Biochemist: How does a binder grip a site that mixes greasy side chains with hydroxyls, acids and exposed backbone? It has to cover the nonpolar surface without leaving polar groups buried and unpaired. Our target is a DUF4325 domain-containing protein from Flavobacteriaceae, and we start from a helical minibinder.

Target: MIQIELNKKYGPVISDEESKLIYDELINLIDNNKTVKLNFKDIITMSTKSAKRIFGEIYFKMKPEDFYNRIIIENASSILQEIIYDSIINYSEGENK

Starting binder: SKEIAMINFLLDVIAEGDADEQIIQIRAFLEFIGPGANKELEDLLAELEGDPSDEEEKEIHKKKADVLKELKAAA

Co-folded model of the target and the binder:
Amino acid sequence: MIQIELNKKYGPVISDEESKLIYDELINLIDNNKTVKLNFKDIITMSTKSAKRIFGEIYFKMKPEDFYNRIIIENASSILQEIIYDSIINYSEGENK
Amino acid sequence: SKEIAMINFLLDVIAEGDADEQIIQIRAFLEFIGPGANKELEDLLAELEGDPSDEEEKEIHKKKADVLKELKAAA
Repeated sequence: MIQIELNKKYGPVISDEESKLIYDELINLIDNNKTVKLNFKDIITMSTKSAKRIFGEIYFKMKPEDFYNRIIIENASSILQEIIYDSIINYSEGENK
Repeated sequence: SKEIAMINFLLDVIAEGDADEQIIQIRAFLEFIGPGANKELEDLLAELEGDPSDEEEKEIHKKKADVLKELKAAA
């Protein structure tokens, strides 16, 4: 299991540019059959656009059961969890077919 | 600081004019600073959630920006 401490690499608000870096790291780990633990300690929020880029795209590339088993989200606030969940739902409805 | 970073982000969100983004991100800020830490901002959020007219919404945006700028100056 690979553990990513977001607060050691990125600012307390995940920027659009940072979301691209997070996505690239995650897709590389997933392609190498890793399980990833994302630690959101000290991350206040991210824009809904950034959440869609990170989680919407990954969720769509993986089967749902694989996503829930291999992407573990820790220490995210209730609001940040809501942003992440909504990004998955809105991405599926709006971006892909 | 974390607070200044969040305030700058919120000011950008307000400037873009997406009411749904503003609601969720102001809720995130209020969670970060703690319940009751800024009653004026809590009241403005409640007004925004109350389905204001277009005219009322513009005034709410202006007041929110002013509150956030004051918080930034104090930080």

Structural biologist: Every structure and outcome here is computed, with no experimental confirmation. The binder's first helix lies against target loops around Pro12 and Ile44, while its second runs from target Thr48 across to the helix carrying Ile79.

Biochemist: The first step swaps binder isoleucine 24 to serine and glutamine 25 to valine. What happens?

Structural biologist: Predicted affinity decreases sharply, and no reliable pose remains. Ile24 normally rests against target Ile79, Glu82 and Ile83, while Gln25 hydrogen-bonds to target Thr45 and the Met46 backbone. Serine offers little nonpolar surface, and valine's side chain cannot hydrogen-bond, so either could be responsible.

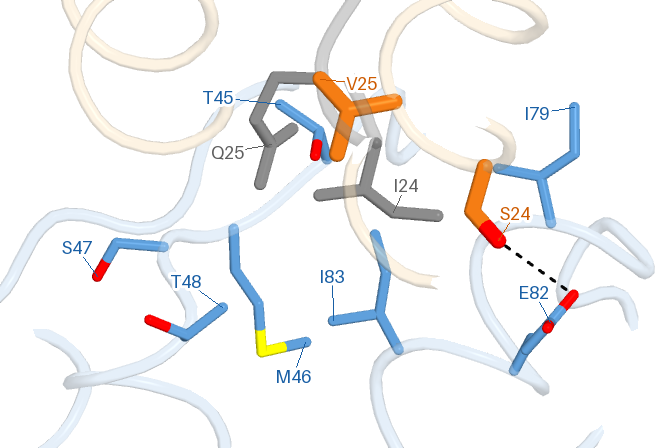
Isoleucine 24 to serine and glutamine 25 to valine near target Thr45 and Ile79, with old side chains gray, new ones orange and target residues blue. The close-ups each come from a single predicted structure, whose polar contacts are dashed; the text follows the consensus of the predictions, so the two can differ.

Biochemist: What about glutamate 31 to aspartate with valine 67 to alanine?

Structural biologist: Predicted affinity is essentially unchanged. Glu31 only grazes target Ser77, Ser78 and Ile79; the shorter aspartate settles against Ile79 without evident benefit. Position 67 makes no lasting target contact either way.

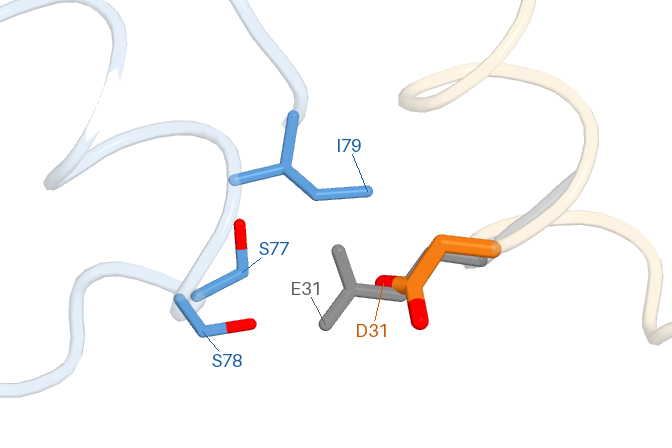
Glutamate 31 to aspartate beside target Ser77, Ser78 and Ile79.

Biochemist: And glutamine 25 to serine with arginine 27 to tyrosine?

Structural biologist: There is a large decrease in predicted affinity, and the docking becomes uncertain. Serine probably cannot reach glutamine's partners. Tyrosine lacks the charge with which Arg27, lying against target Ile79, forms a salt bridge to target Glu82.

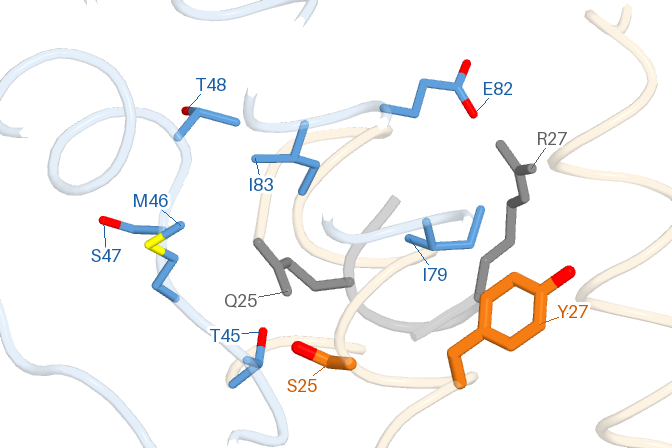
Glutamine 25 to serine and arginine 27 to tyrosine near target Thr45, Met46 and Glu82.

Biochemist: Next, isoleucine 24 to methionine and alanine 28 to histidine?

Structural biologist: Predicted affinity decreases, less drastically. Met24 keeps only Ile83 of isoleucine's target partners. His28 retains alanine's contact with target Ile79 and hydrogen-bonds to the target's Ile44 backbone, but binder Met6 loses Ile44 and Arg27 loses Ile79. New contacts from binder Lys2 and Phe9 apparently cannot compensate.

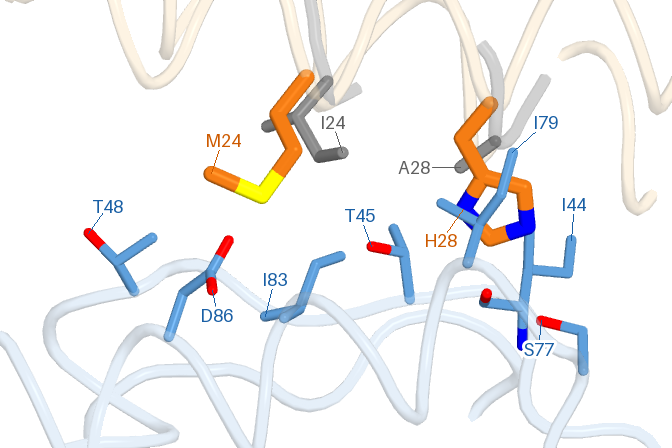
Isoleucine 24 to methionine and alanine 28 to histidine near target Ile44, Ile79 and Ile83.

Biochemist: Suppose we swap arginine 27 to lysine and alanine 28 to lysine?

Structural biologist: Predicted affinity decreases steeply. Lys28 adds contact with target Ile44 and a hydrogen bond to target Ser77, but Lys27 holds neither Ile79 nor Glu82. Keeping the charge does not keep the interaction.

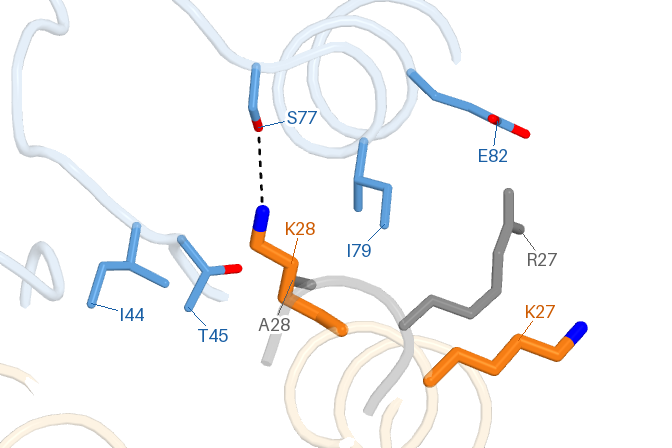
Arginine 27 and alanine 28, each to lysine, near target Ser77, Ile79 and Glu82.

Biochemist: How about glutamine 25 to phenylalanine with arginine 27 to tyrosine?

Structural biologist: Again predicted affinity decreases greatly, leaving no trustworthy complex. Phenylalanine cannot replace glutamine's hydrogen bonds, though the recurring tyrosine prevents us from separating the causes.

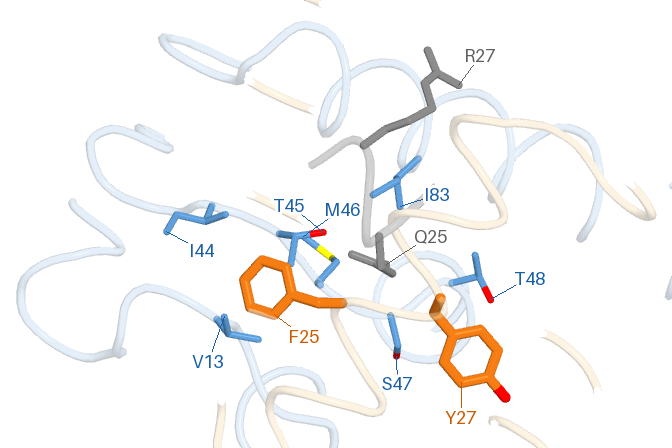
Glutamine 25 to phenylalanine and arginine 27 to tyrosine near target Thr45, Met46 and Ile83.

Biochemist: And phenylalanine 9 to isoleucine with arginine 27 to isoleucine?

Structural biologist: The decrease in predicted affinity is large, and the pose is unresolved. Phe9 spreads across target Val13, Thr45 and Ser47, which a smaller, branched side chain may fail to cover. Ile27 also gives up arginine's charge.

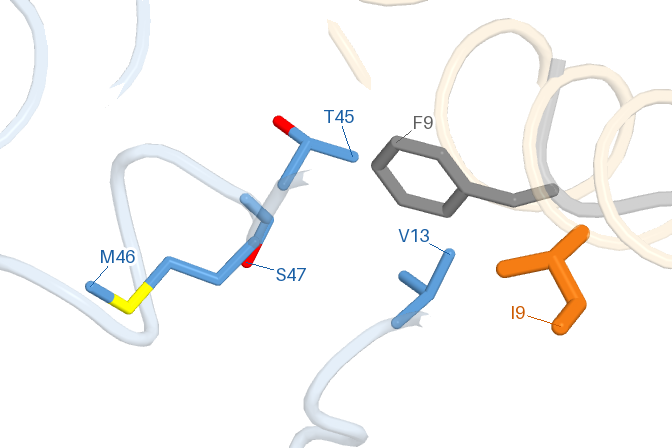
Phenylalanine 9 to isoleucine beside target Val13, Thr45 and Ser47.

Biochemist: What does lysine 2 to arginine do alongside phenylalanine 9 to valine?

Structural biologist: Predicted affinity decreases heavily. Val9 reaches only target Val13. Lys2 lies against target Pro12 and pairs with target Asp42, whereas arginine here merely brushes Ile44. Binder Ile24 also loses target Ile79, suggesting a wider disturbance.

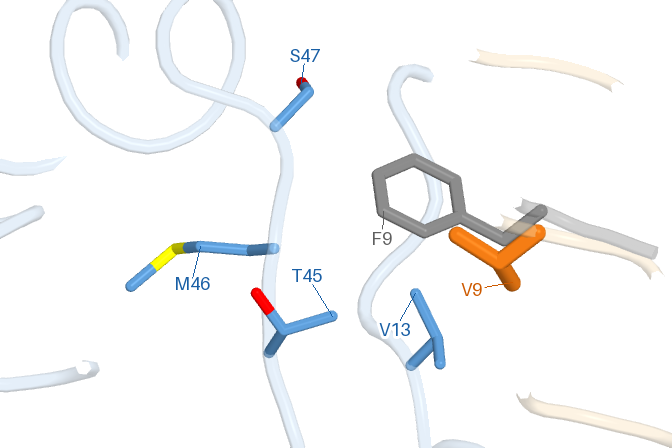
Phenylalanine 9 to valine beside target Val13, Thr45 and Ser47.

Biochemist: Now isoleucine 24 to proline and arginine 27 to glutamine?

Structural biologist: Predicted affinity decreases severely, with no dependable arrangement. Proline lacks the backbone NH a helix needs and may distort the segment facing target Ile79 and Ile83. Neutral glutamine cannot form the salt bridge either.

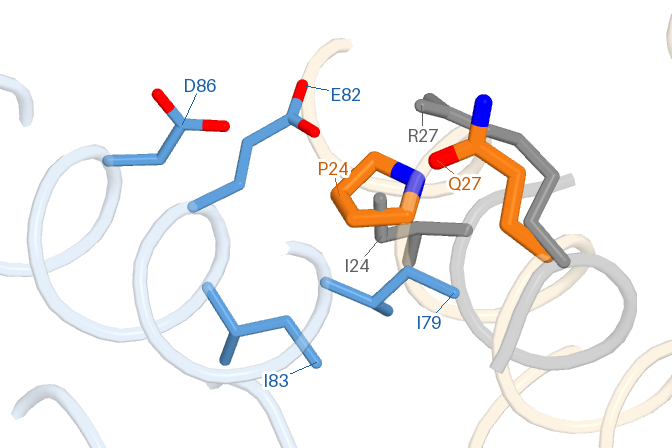
Isoleucine 24 to proline and arginine 27 to glutamine near target Ile79, Glu82 and Ile83.

Biochemist: And lysine 2 to arginine with alanine 65 to glutamate?

Structural biologist: Predicted affinity increases, and this becomes the current lead. Arg2 lies against target Pro12, Asp42 and Ile44 and hydrogen-bonds to the Asp42 backbone, plausibly helped by its broad guanidinium group. Binder Glu31 also gains contact with target Ser78 and Ile79. Position 65 stays off the interface, but neither swap can claim sole credit.

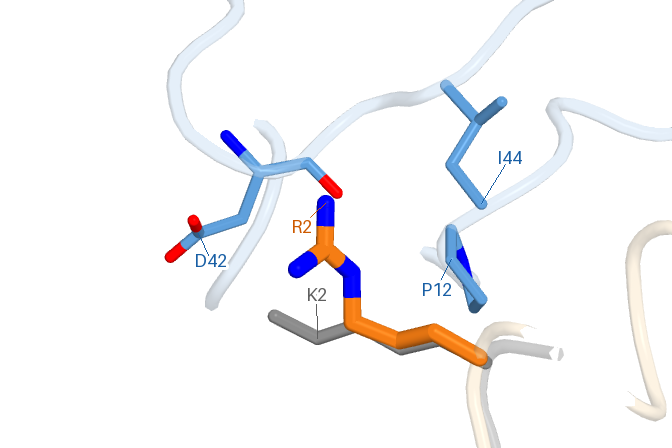
Lysine 2 to arginine beside target Pro12, Asp42 and Ile44.

Biochemist: From there, glutamate 21 to glutamine and glutamine 25 to lysine?

Structural biologist: Predicted affinity decreases dramatically, and the binder has no convincing placement. Glu21 hydrogen-bonds to both the side chain and backbone of target Thr48, and a neutral amide is a weaker acceptor. At 25, lysine can donate hydrogen bonds but, unlike glutamine, cannot accept them.

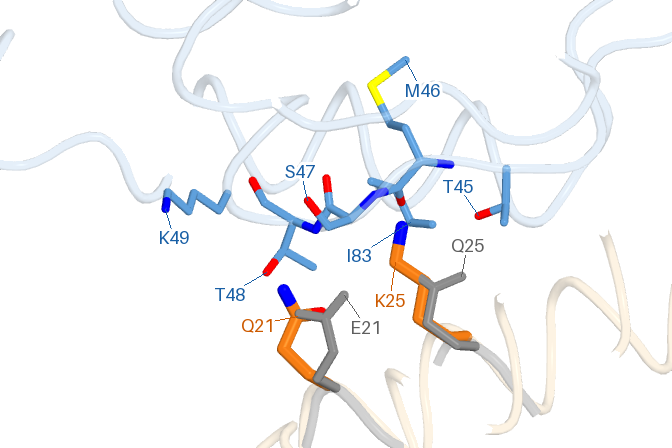
Glutamate 21 to glutamine and glutamine 25 to lysine, overlaid on the earlier pose near target Thr45, Met46 and Thr48.

Biochemist: What about alanine 5 to glutamate with alanine 19 to leucine?

Structural biologist: Predicted affinity holds about level. Ala5 skims target Pro12 and Val13, and glutamate makes firmer contact with Pro12. Position 19 remains uninvolved. Neither swap is kept.

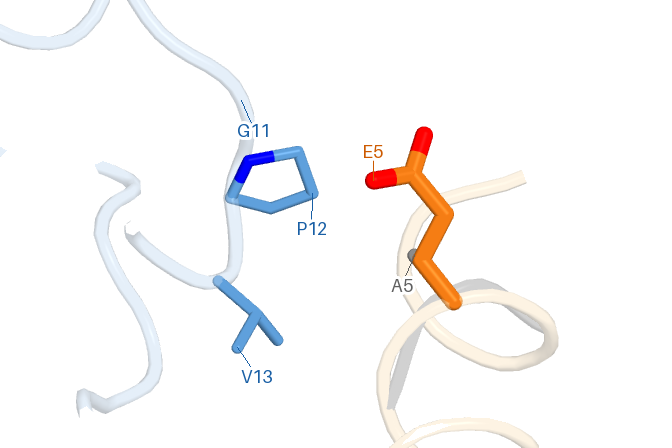
Alanine 5 to glutamate beside target Gly11, Pro12 and Val13.

Biochemist: And alanine 5 to glutamate with lysine 64 to leucine?

Structural biologist: This time predicted affinity increases, so both join the current lead. Glu5 again rests on target Pro12, while position 64 has no persistent target contact. Since the same glutamate brings no gain in the previous step, the contacts do not explain the difference.

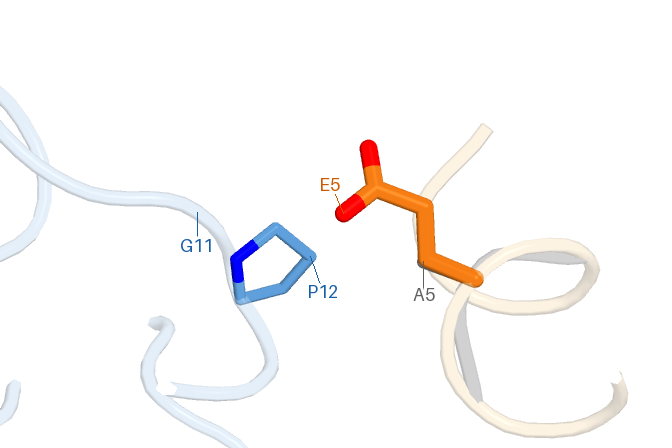
Alanine 5 to glutamate beside target Gly11 and Pro12.

Biochemist: Next, glutamate 21 to histidine and alanine 28 to tyrosine?

Structural biologist: A steep decrease in predicted affinity follows, without a credible pose. Histidine probably cannot reproduce the carboxylate's hold on target Thr48, and tyrosine may crowd the spot where alanine meets target Ile79.

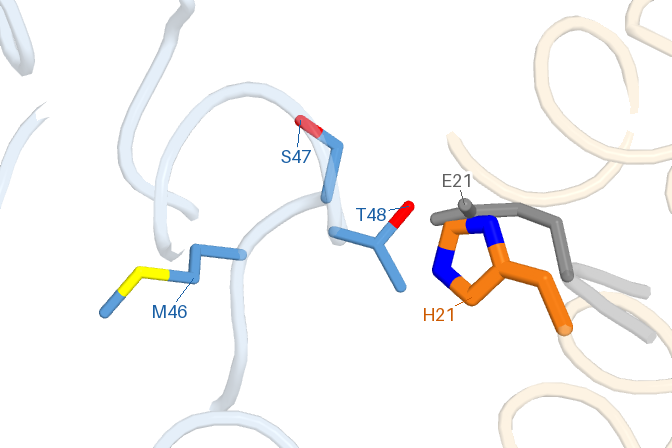
Glutamate 21 to histidine beside target Met46, Ser47 and Thr48.

Biochemist: How do arginine 2 to leucine and glutamate 21 to threonine fare?

Structural biologist: Predicted affinity decreases sharply. Leu2 keeps target Pro12 but loses the salt bridge and backbone hydrogen bond to Asp42. The short Thr21 hardly reaches target Thr48. Elsewhere, binder Glu5 and Ala28 lose their contacts, and Glu31 loses the hydrogen bond it makes to target Ser77 in the current lead.

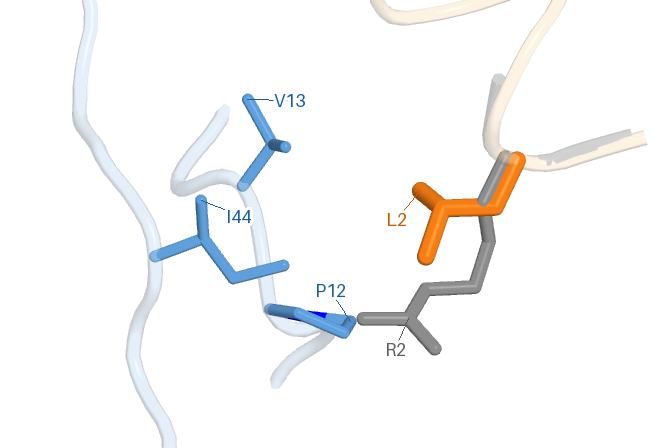
Arginine 2 to leucine near target Pro12, Val13 and Ile44, with the old binder overlaid on the new pose.

Biochemist: And phenylalanine 9 to histidine with glutamate 21 to histidine?

Structural biologist: Predicted affinity decreases greatly, and the docking is again unreliable. Histidine's smaller, more polar ring may suit target Val13 poorly, and the carboxylate facing Thr48 is gone too.

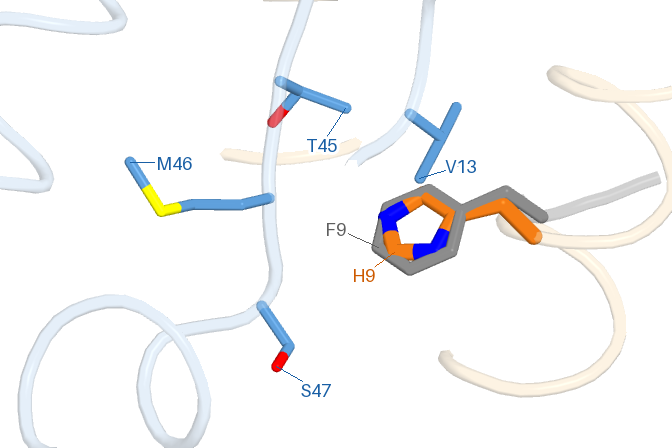
Phenylalanine 9 to histidine beside target Val13, Thr45 and Ser47.

Biochemist: What of isoleucine 24 to arginine with glutamine 25 to asparagine?

Structural biologist: Predicted affinity shows a large decrease, with no clear binding mode. Arginine would bring charge against target Ile79 and Ile83. Asparagine keeps the amide but is a carbon shorter, perhaps too short for target Thr45 and Met46.

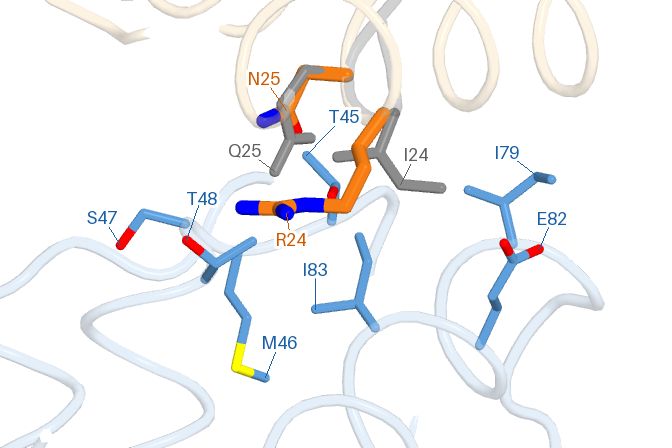
Isoleucine 24 to arginine and glutamine 25 to asparagine, overlaid on the earlier pose near target Thr45, Met46, Ile79 and Ile83.

Biochemist: Then glutamate 5 to aspartate and arginine 27 to methionine?

Structural biologist: Predicted affinity barely moves, and the current lead stays. Asp5 still touches target Pro12, and Met27 preserves contact with target Ile79 while losing the Glu82 salt bridge. That suggests the nonpolar contact matters more than the charge, and that the earlier decreases need not stem from losing that bridge.

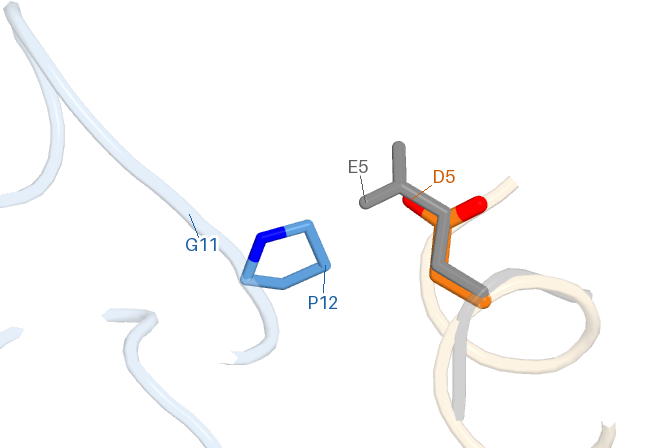
Glutamate 5 to aspartate beside target Gly11 and Pro12.

Biochemist: And arginine 2 to lysine with alanine 28 to leucine?

Structural biologist: Predicted affinity decreases steeply. Lys2 keeps the salt bridge to target Asp42 but loses the backbone hydrogen bond. Leu28 touches target Ile44, Thr45, Ile79 and Leu80, yet binder Arg27 loses Ile79 and Glu31 loses its hydrogen bonds to target Ser77 and Ser78. The added bulk may push its neighbors away.

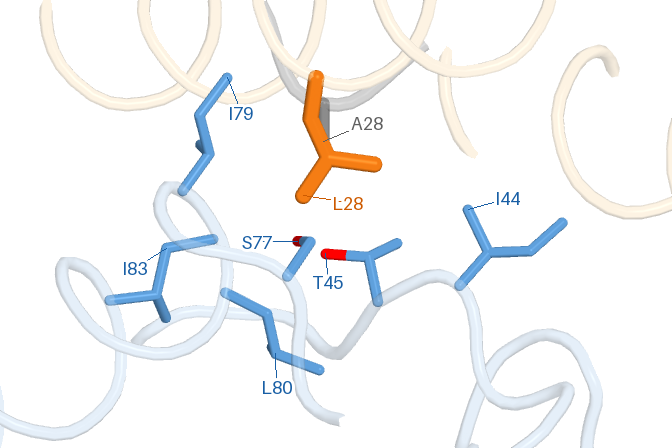
Alanine 28 to leucine among target Ile44, Thr45, Ile79 and Leu80.

Biochemist: Which design is best overall?

Structural biologist: The one carrying lysine 2 to arginine, alanine 5 to glutamate, lysine 64 to leucine and alanine 65 to glutamate. Its predicted affinity is far above the start's, and its interface is modelled with confidence.

Final binder: SREIEMINFLLDVIAEGDADEQIIQIRAFLEFIGPGANKELEDLLAELEGDPSDEEEKEIHKKLEDVLKELKAAA

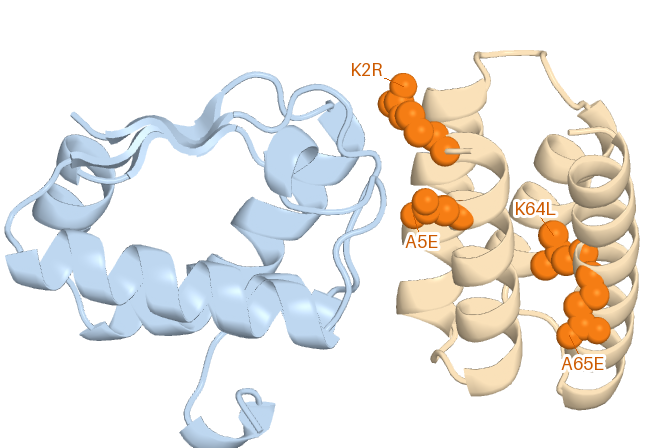
The final complex, with the target pale blue, the binder pale orange and side chains that differ from the start as orange spheres.

Biochemist: So what does this target want?

Structural biologist: With every swap paired, individual preferences remain inferences. The predictions favor nonpolar cover: binder Phe9 over target Val13, Met6 and Phe32 against target Ile44, and Ile24 against target Ile79 and Ile83. They also favor polar side chains with enough reach: binder Arg2 for target Asp42, Glu21 for Thr48, Gln25 for Thr45 and the Met46 backbone, and Glu31 for the region around Ser77. Binder position 5 accepts either acid, and 27 accepts arginine or methionine lying against target Ile79. The predictions argue against shrinking Phe9, replacing Glu21, Ile24 or Gln25 even with near relatives, and enlarging Ala28, where every bulkier residue tried accompanies a decrease in predicted affinity.